Editing a minibinder against a PadR family regulator

The target is a PadR family transcriptional regulator from Anaerolineales.

Target sequence: MNIKGSLPLLLLHTLSLGPSHGYGIAKEIKRKSQGVLAFSEGTIYPMLHDLENQGLIAAFEEEVKGRTRRYYRLTNAGQKALEKEQQNWQQFTLGVNRVLGEAS

Starting binder sequence: SELEWYLFILKEFYDDFPDKLDDALEDGDDVEEVEEIVRNFFEDFESTFVRFLESVDPEDKEELERAYRKQYDKALEYLRKFLKKYDAANS

All structures and outcomes described here are a model's predictions, and none comes from an experiment.

The first variant carries Asp15Asn, in the binder's first helix, and is predicted to bind more tightly than the starting design. Asp15 lies against the target's Arg69 and hydrogen bonds to it through the binder's backbone. Asn15 stays against the arginine without that bond, while binder Trp5 gains a contact with target Pro46. These contacts do not readily explain why removing a negative charge beside an arginine helps. The edit is kept, and this design becomes the reference, the best so far, on which new edits are made and judged.

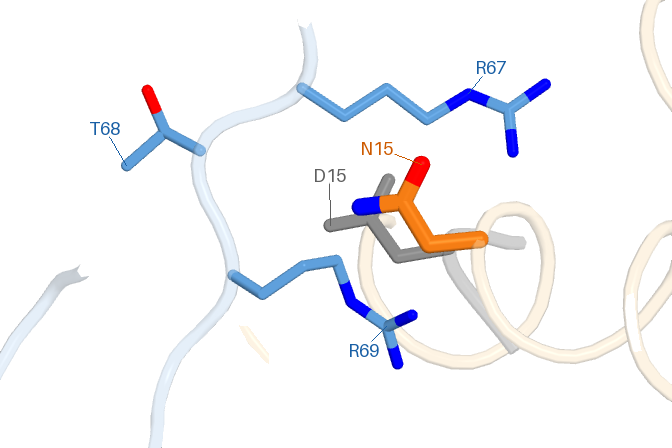
Asp15Asn beside target Arg67, Thr68 and Arg69, with the old side chain in gray, the new one in orange and the target's residues in blue. These views use one predicted model apiece and draw its polar contacts as dashes; the text goes by what most predictions agree on, which may be fewer bonds.

Asp16Lys, one position along, gives a variant predicted to bind far more weakly than the reference. Binder Asp16 rests on target Tyr23, hydrogen bonds to Tyr45 and forms a salt bridge with Arg69, although it also sits near the like charge of Glu41. The lysine variant cannot be placed reliably on the target, so its contacts are unknown. A long, positive side chain probably fits poorly so close to Arg69.

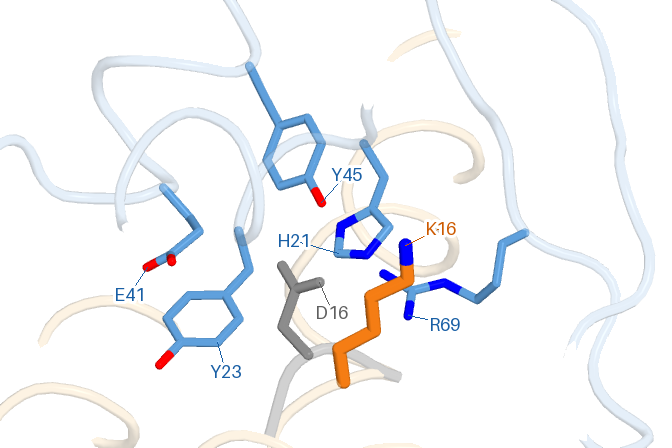
Asp16Lys, overlaid on the reference's pose, with target His21, Tyr23, Glu41, Tyr45 and Arg69.

With Glu12Leu, also in the first helix, the binder is predicted to bind more weakly. Glu12 touches target Tyr45 and pairs with Arg69, and leucine preserves only the tyrosine contact. Binder Asp16 loses its own salt bridge to Arg69 as well. New salt bridges from binder Asp22 and Glu26 to target Arg67 and Lys65 do not make up the difference, which suggests that the polar network around Arg69 matters more.

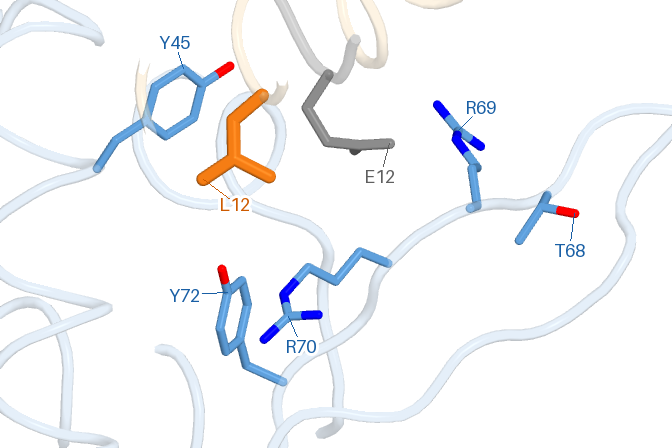
Glu12Leu among target Tyr45, Thr68, Arg69, Arg70 and Tyr72.

In the second helix, the Asp44Asn variant is predicted to bind more weakly. Binder Asp44 hydrogen bonds to target Ser40 and to the backbone of Glu41 and Gly42. Asparagine removes the like-charge pairing with Glu41, but it loses those bonds and merely rests against Ser40. A carboxylate is a good acceptor for backbone NH groups at the start of a helix, and that role seems to outweigh any repulsion here.

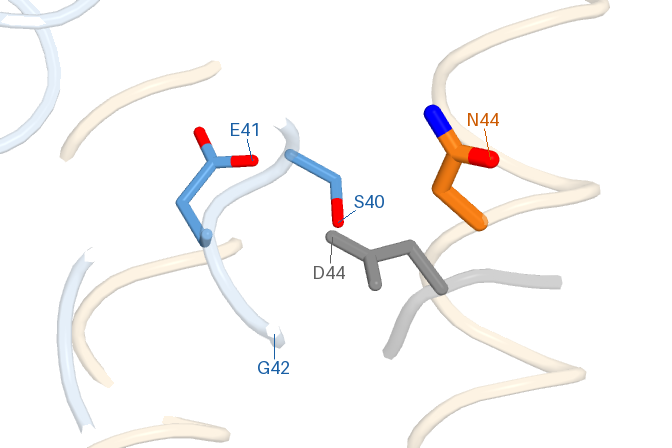
Asp44Asn with target Ser40, Glu41 and Gly42.

Thr48Arg, a turn further along that helix, also yields a design predicted to bind more weakly. The threonine only grazes target Gly42, and the arginine does little more than brush Glu41 and Gly42, forming no salt bridge. Binder Asn15 gains a hydrogen bond to the backbone of target Thr68, but the bonds from binder Asp44 to target Ser40 and from binder Trp5 to target His49 disappear. The larger side chain may disturb its neighbours while adding little of its own.

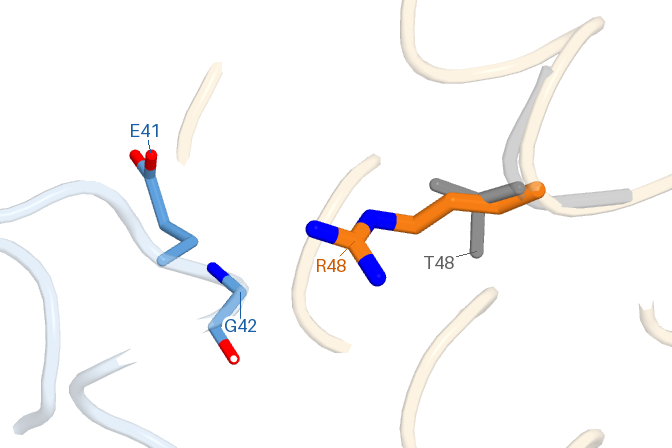
Thr48Arg near target Glu41 and Gly42, with the old binder overlaid on the new pose.

Back in the first helix, the Phe13His variant is predicted to bind much more weakly. Binder Phe13 lies against target Glu41 and Gly42, whereas histidine holds only the Glu41 contact. Binder Asp44 also loses its hydrogen bonds to target Ser40 and the Glu41 backbone, and binder Trp5 its bond to target His49. Glycine leaves the helix backbone open to close packing, and a polar ring is plausibly a poorer cover for this surface than a hydrophobic group.

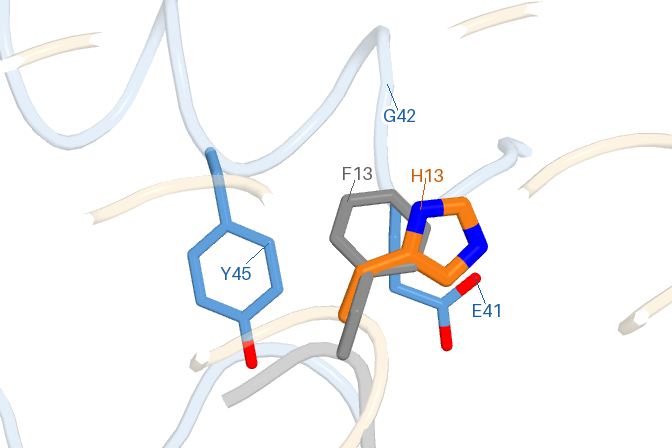
Phe13His with target Glu41, Gly42 and Tyr45.

Asp23Val, further along the first helix, produces a binder predicted to bind far more weakly. The binder's Asp23 rests against the target's Tyr23, hydrogen bonds to it and makes a salt bridge with Lys27. Valine can form neither polar interaction and only skims Lys27. At the other end of the helix, binder Trp5 loses its contact with target Pro46 and its hydrogen bond to His49. The aspartate appears to help hold the helix in place.

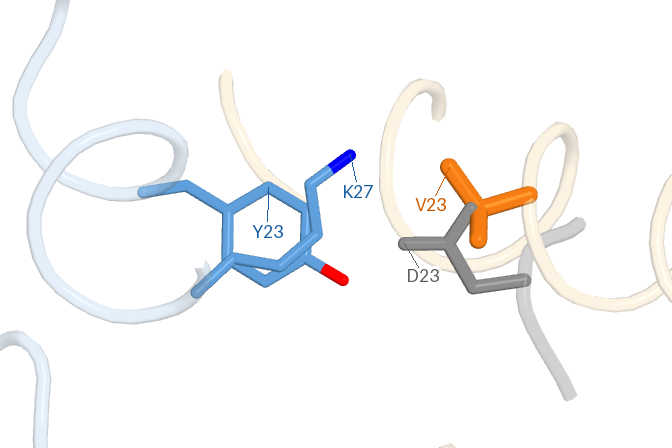
Asp23Val beside target Tyr23 and Lys27.

The next variant, Lys20Asn, is predicted to bind much more weakly than the reference. From the first helix, binder Lys20 lies along target Tyr23 and forms a salt bridge with Glu41. No dependable arrangement of the complex emerges with asparagine, so any explanation rests on what is removed. Lysine offers a hydrocarbon stem for the ring and a positive tip for the carboxylate, and asparagine probably replaces neither.

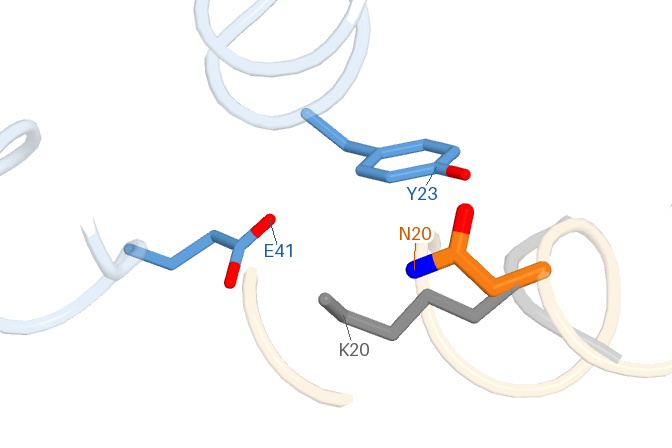
Lys20Asn, superimposed on the reference's pose, with target Tyr23 and Glu41.

With Lys20Ser at the same position, the design is again predicted to bind far more weakly. Its placement on the target is likewise too uncertain for contacts to be read. Serine is shorter still and also uncharged, which supports the idea that a small polar residue cannot stand in for lysine between target Tyr23 and Glu41.

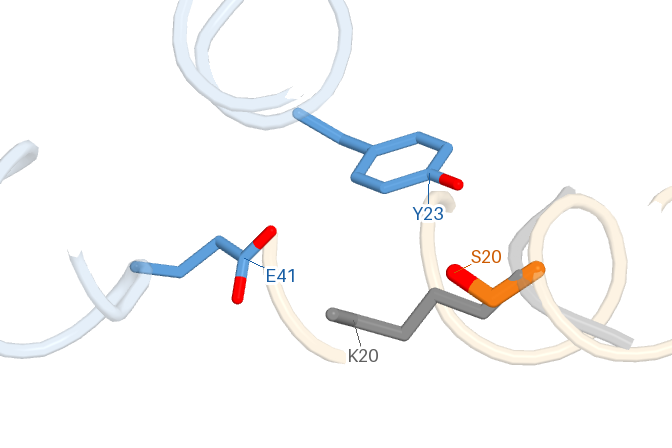
Lys20Ser, superimposed on the reference's pose, with target Tyr23 and Glu41.

Asp16Met gives a variant predicted to bind more weakly. Methionine fits against target Tyr23, Glu41 and Tyr45 and brings no negative charge near Glu41. However, it gives up the aspartate's hydrogen bond to Tyr45 and salt bridge to Arg69, and binder Asn15 loses contact with that arginine too. Nonpolar contact seems an inadequate substitute for polar bonds to these two target residues.

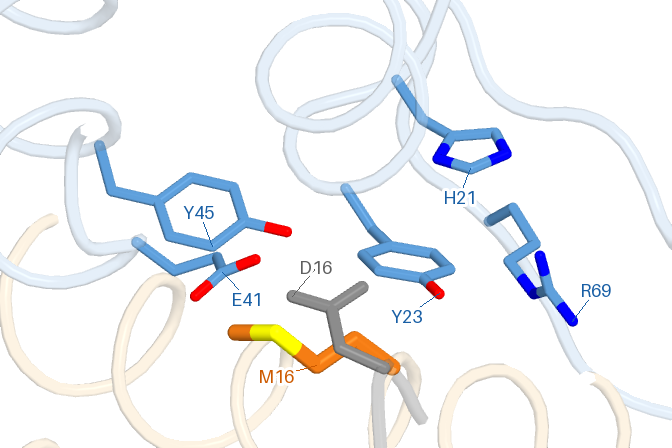
Asp16Met among target His21, Tyr23, Glu41, Tyr45 and Arg69.

The Phe13Leu variant is predicted to bind about as tightly as the reference. Leucine keeps the phenylalanine's contacts with target Glu41 and Gly42 and also reaches Tyr45. Binder Asp16 and Asp19 gain hydrogen bonds to the target's Tyr23 backbone and His21, respectively, with no clear net benefit. Taken with the histidine result, this suggests that binder position 13 needs hydrophobic character more than an aromatic ring. The edit is not carried forward.

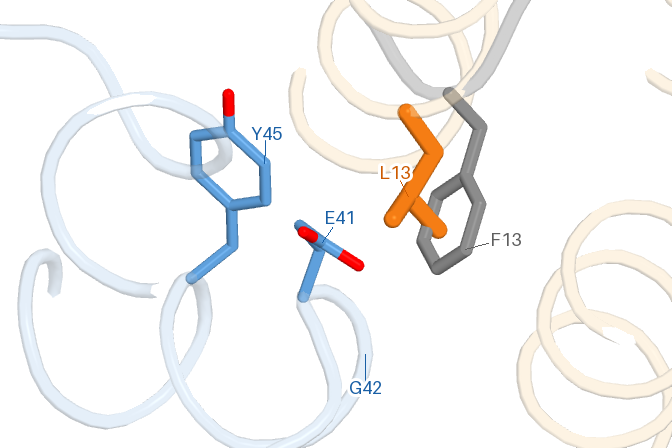
Phe13Leu with target Glu41, Gly42 and Tyr45.

Carrying Asp23Ala, the binder is predicted to bind more weakly. Alanine makes no lasting contact with the target, so the hydrogen bond to target Tyr23 and the salt bridge to Lys27 are gone. Binder Trp5 suffers the same losses as in the valine variant. The penalty is milder than with valine, perhaps because alanine is small and suits a helix better than a branched side chain does.

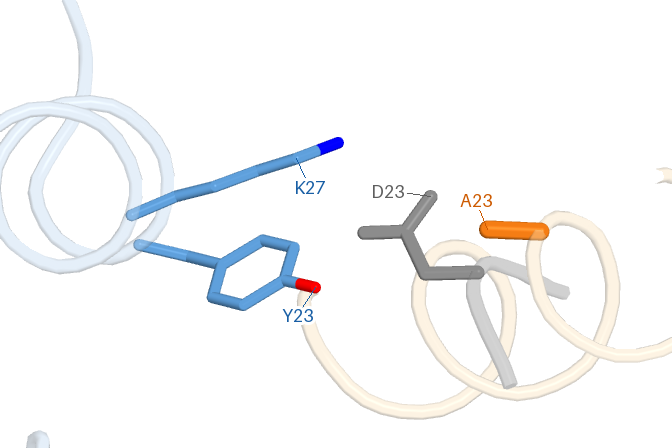
Asp23Ala beside target Tyr23 and Lys27.

Asp23Trp puts a large ring at that position, and the result is predicted to bind far more weakly. Tryptophan settles against target His21 and Tyr23 but reproduces neither the aspartate's hydrogen bond nor its salt bridge. Small, branched and aromatic replacements have now all fared worse, so the site probably depends on the carboxylate's polar interactions, for which added surface does not compensate.

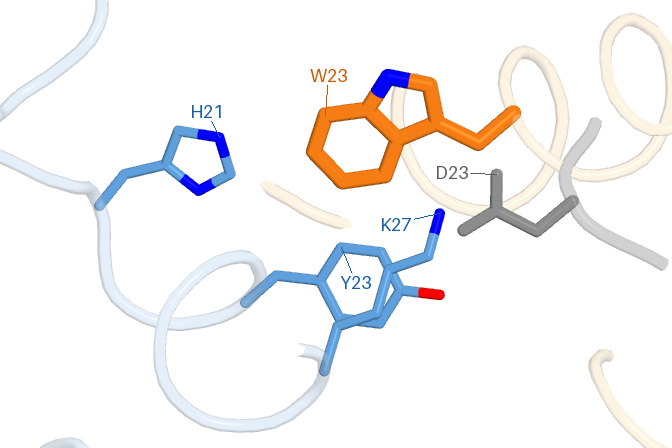
Asp23Trp with target His21, Tyr23 and Lys27.

The Asp16Asn variant is predicted to bind more tightly. Asparagine keeps the contact with target Tyr23 and the hydrogen bond to Tyr45, and it exchanges the salt bridge to Arg69 for a hydrogen bond. The like-charge pairing with target Glu41 disappears. Unlike methionine, the amide removes that repulsion while keeping both polar partners, which is the likely reason for the gain, even though binder Glu12 and Phe13 lose contact with target Tyr45 and Gly42, respectively. The reference now carries Asp15Asn/Asp16Asn.

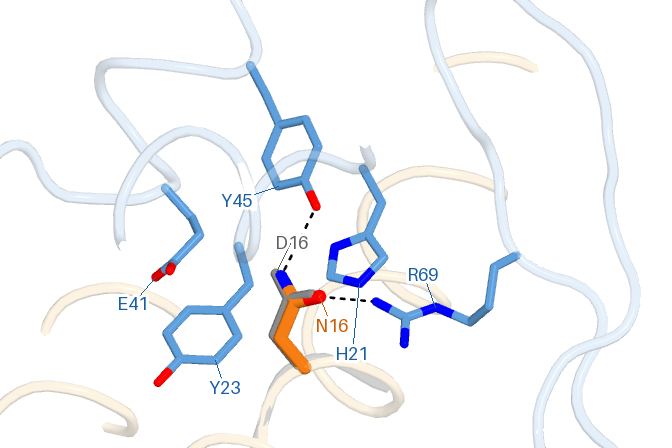
Asp16Asn among target His21, Tyr23, Glu41, Tyr45 and Arg69.

Near the binder's amino terminus, Glu2Leu gives a design predicted to bind more weakly than this new reference. Glu2 hydrogen bonds to target His49, whereas leucine finds no stable partner on the target. Binder Glu12 regains its contact with target Tyr45, but that is apparently too little to offset the lost bond. Even a polar residue at the rim of an interface can contribute.

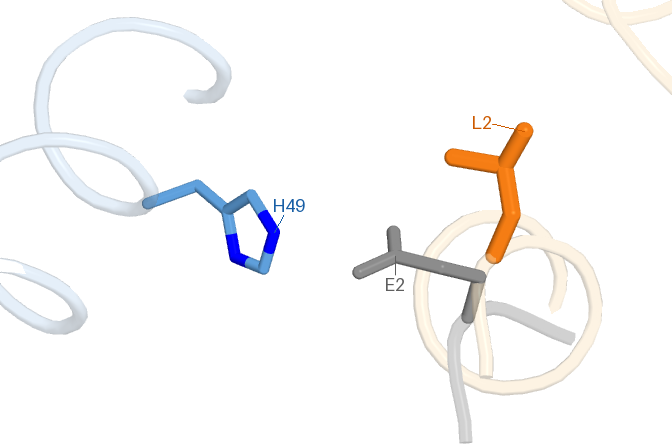
Glu2Leu beside target His49.

With Lys20Val, the binder is predicted to bind more weakly. Valine still touches target Tyr23 but cannot form the lysine's salt bridge to Glu41. Binder Asn16 picks up a hydrogen bond to that glutamate, while binder Glu12 loses its salt bridge to target Arg69. Retaining nonpolar contact with the tyrosine may be why valine costs less than asparagine or serine, although those edits were made on an earlier reference.

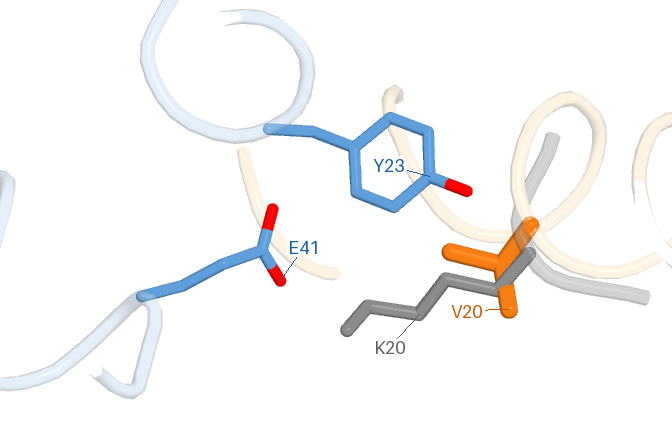
Lys20Val with target Tyr23 and Glu41.

Phe8Asp, in the first helix, yields a variant predicted to bind more tightly. Binder Phe8 leans against target Arg70, and aspartate turns that contact into a salt bridge. Binder Asp19 also gains a salt bridge to target Arg67. This strand of the target presents Arg67, Arg69 and Arg70, so a complementary charge plausibly suits it better than an aromatic ring. The edit joins the reference.

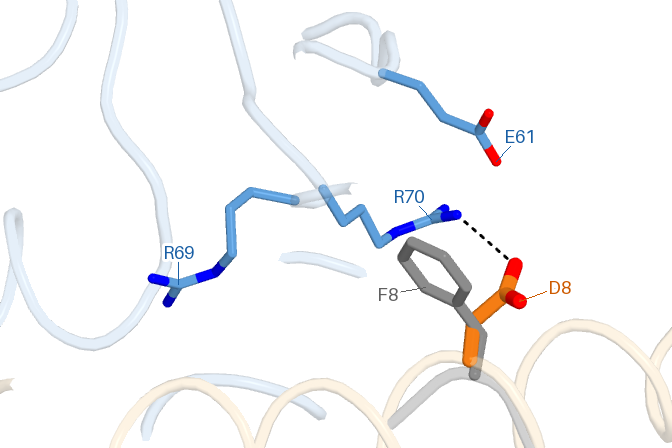
Phe8Asp with target Glu61, Arg69 and Arg70.

The best design overall carries Phe8Asp/Asp15Asn/Asp16Asn. It is predicted to bind far more tightly than the starting design, and its interface is modelled with confidence.

Final binder sequence: SELEWYLDILKEFYNNFPDKLDDALEDGDDVEEVEEIVRNFFEDFESTFVRFLESVDPEDKEELERAYRKQYDKALEYLRKFLKKYDAANS

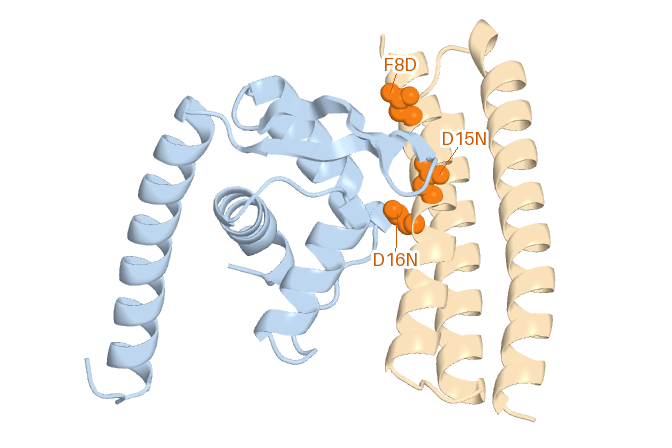
The whole final complex, with the target in pale blue, the binder in pale orange and the side chains of Phe8Asp/Asp15Asn/Asp16Asn as orange spheres.

Against this target, the predictions favor a largely polar binding face on the first helix, with charges matched site by site. Binder Asp8, Glu12 and Asp19 supply carboxylates to the target's Arg67, Arg69 and Arg70, while neutral asparagine is preferred to aspartate at binder positions 15 and 16. Position 16 lies between opposite charges, and in the final design its amide hydrogen bonds to target Glu41, Tyr45 and Arg69.

The predictions also favor keeping binder Lys20 for target Tyr23 and Glu41, binder Asp23 for target Tyr23 and Lys27, and binder Glu2 for target His49. From the second helix, Asp44 provides an acceptor for target Ser40 and the backbone that follows it. Binder position 13 suits a hydrophobic side chain, either phenylalanine or leucine. Binder Trp5 and Ile9 also cover target Tyr45, though no variant tests them.

The changes to avoid, by these predictions, are lysine at binder position 16, histidine at 13, short polar residues at 20, and valine or tryptophan at 23, all of which carry large penalties. Arginine at 48, asparagine at 44, alanine at 23 and the nonpolar replacements tried at 2, 12, 16 and 20 are also disfavored.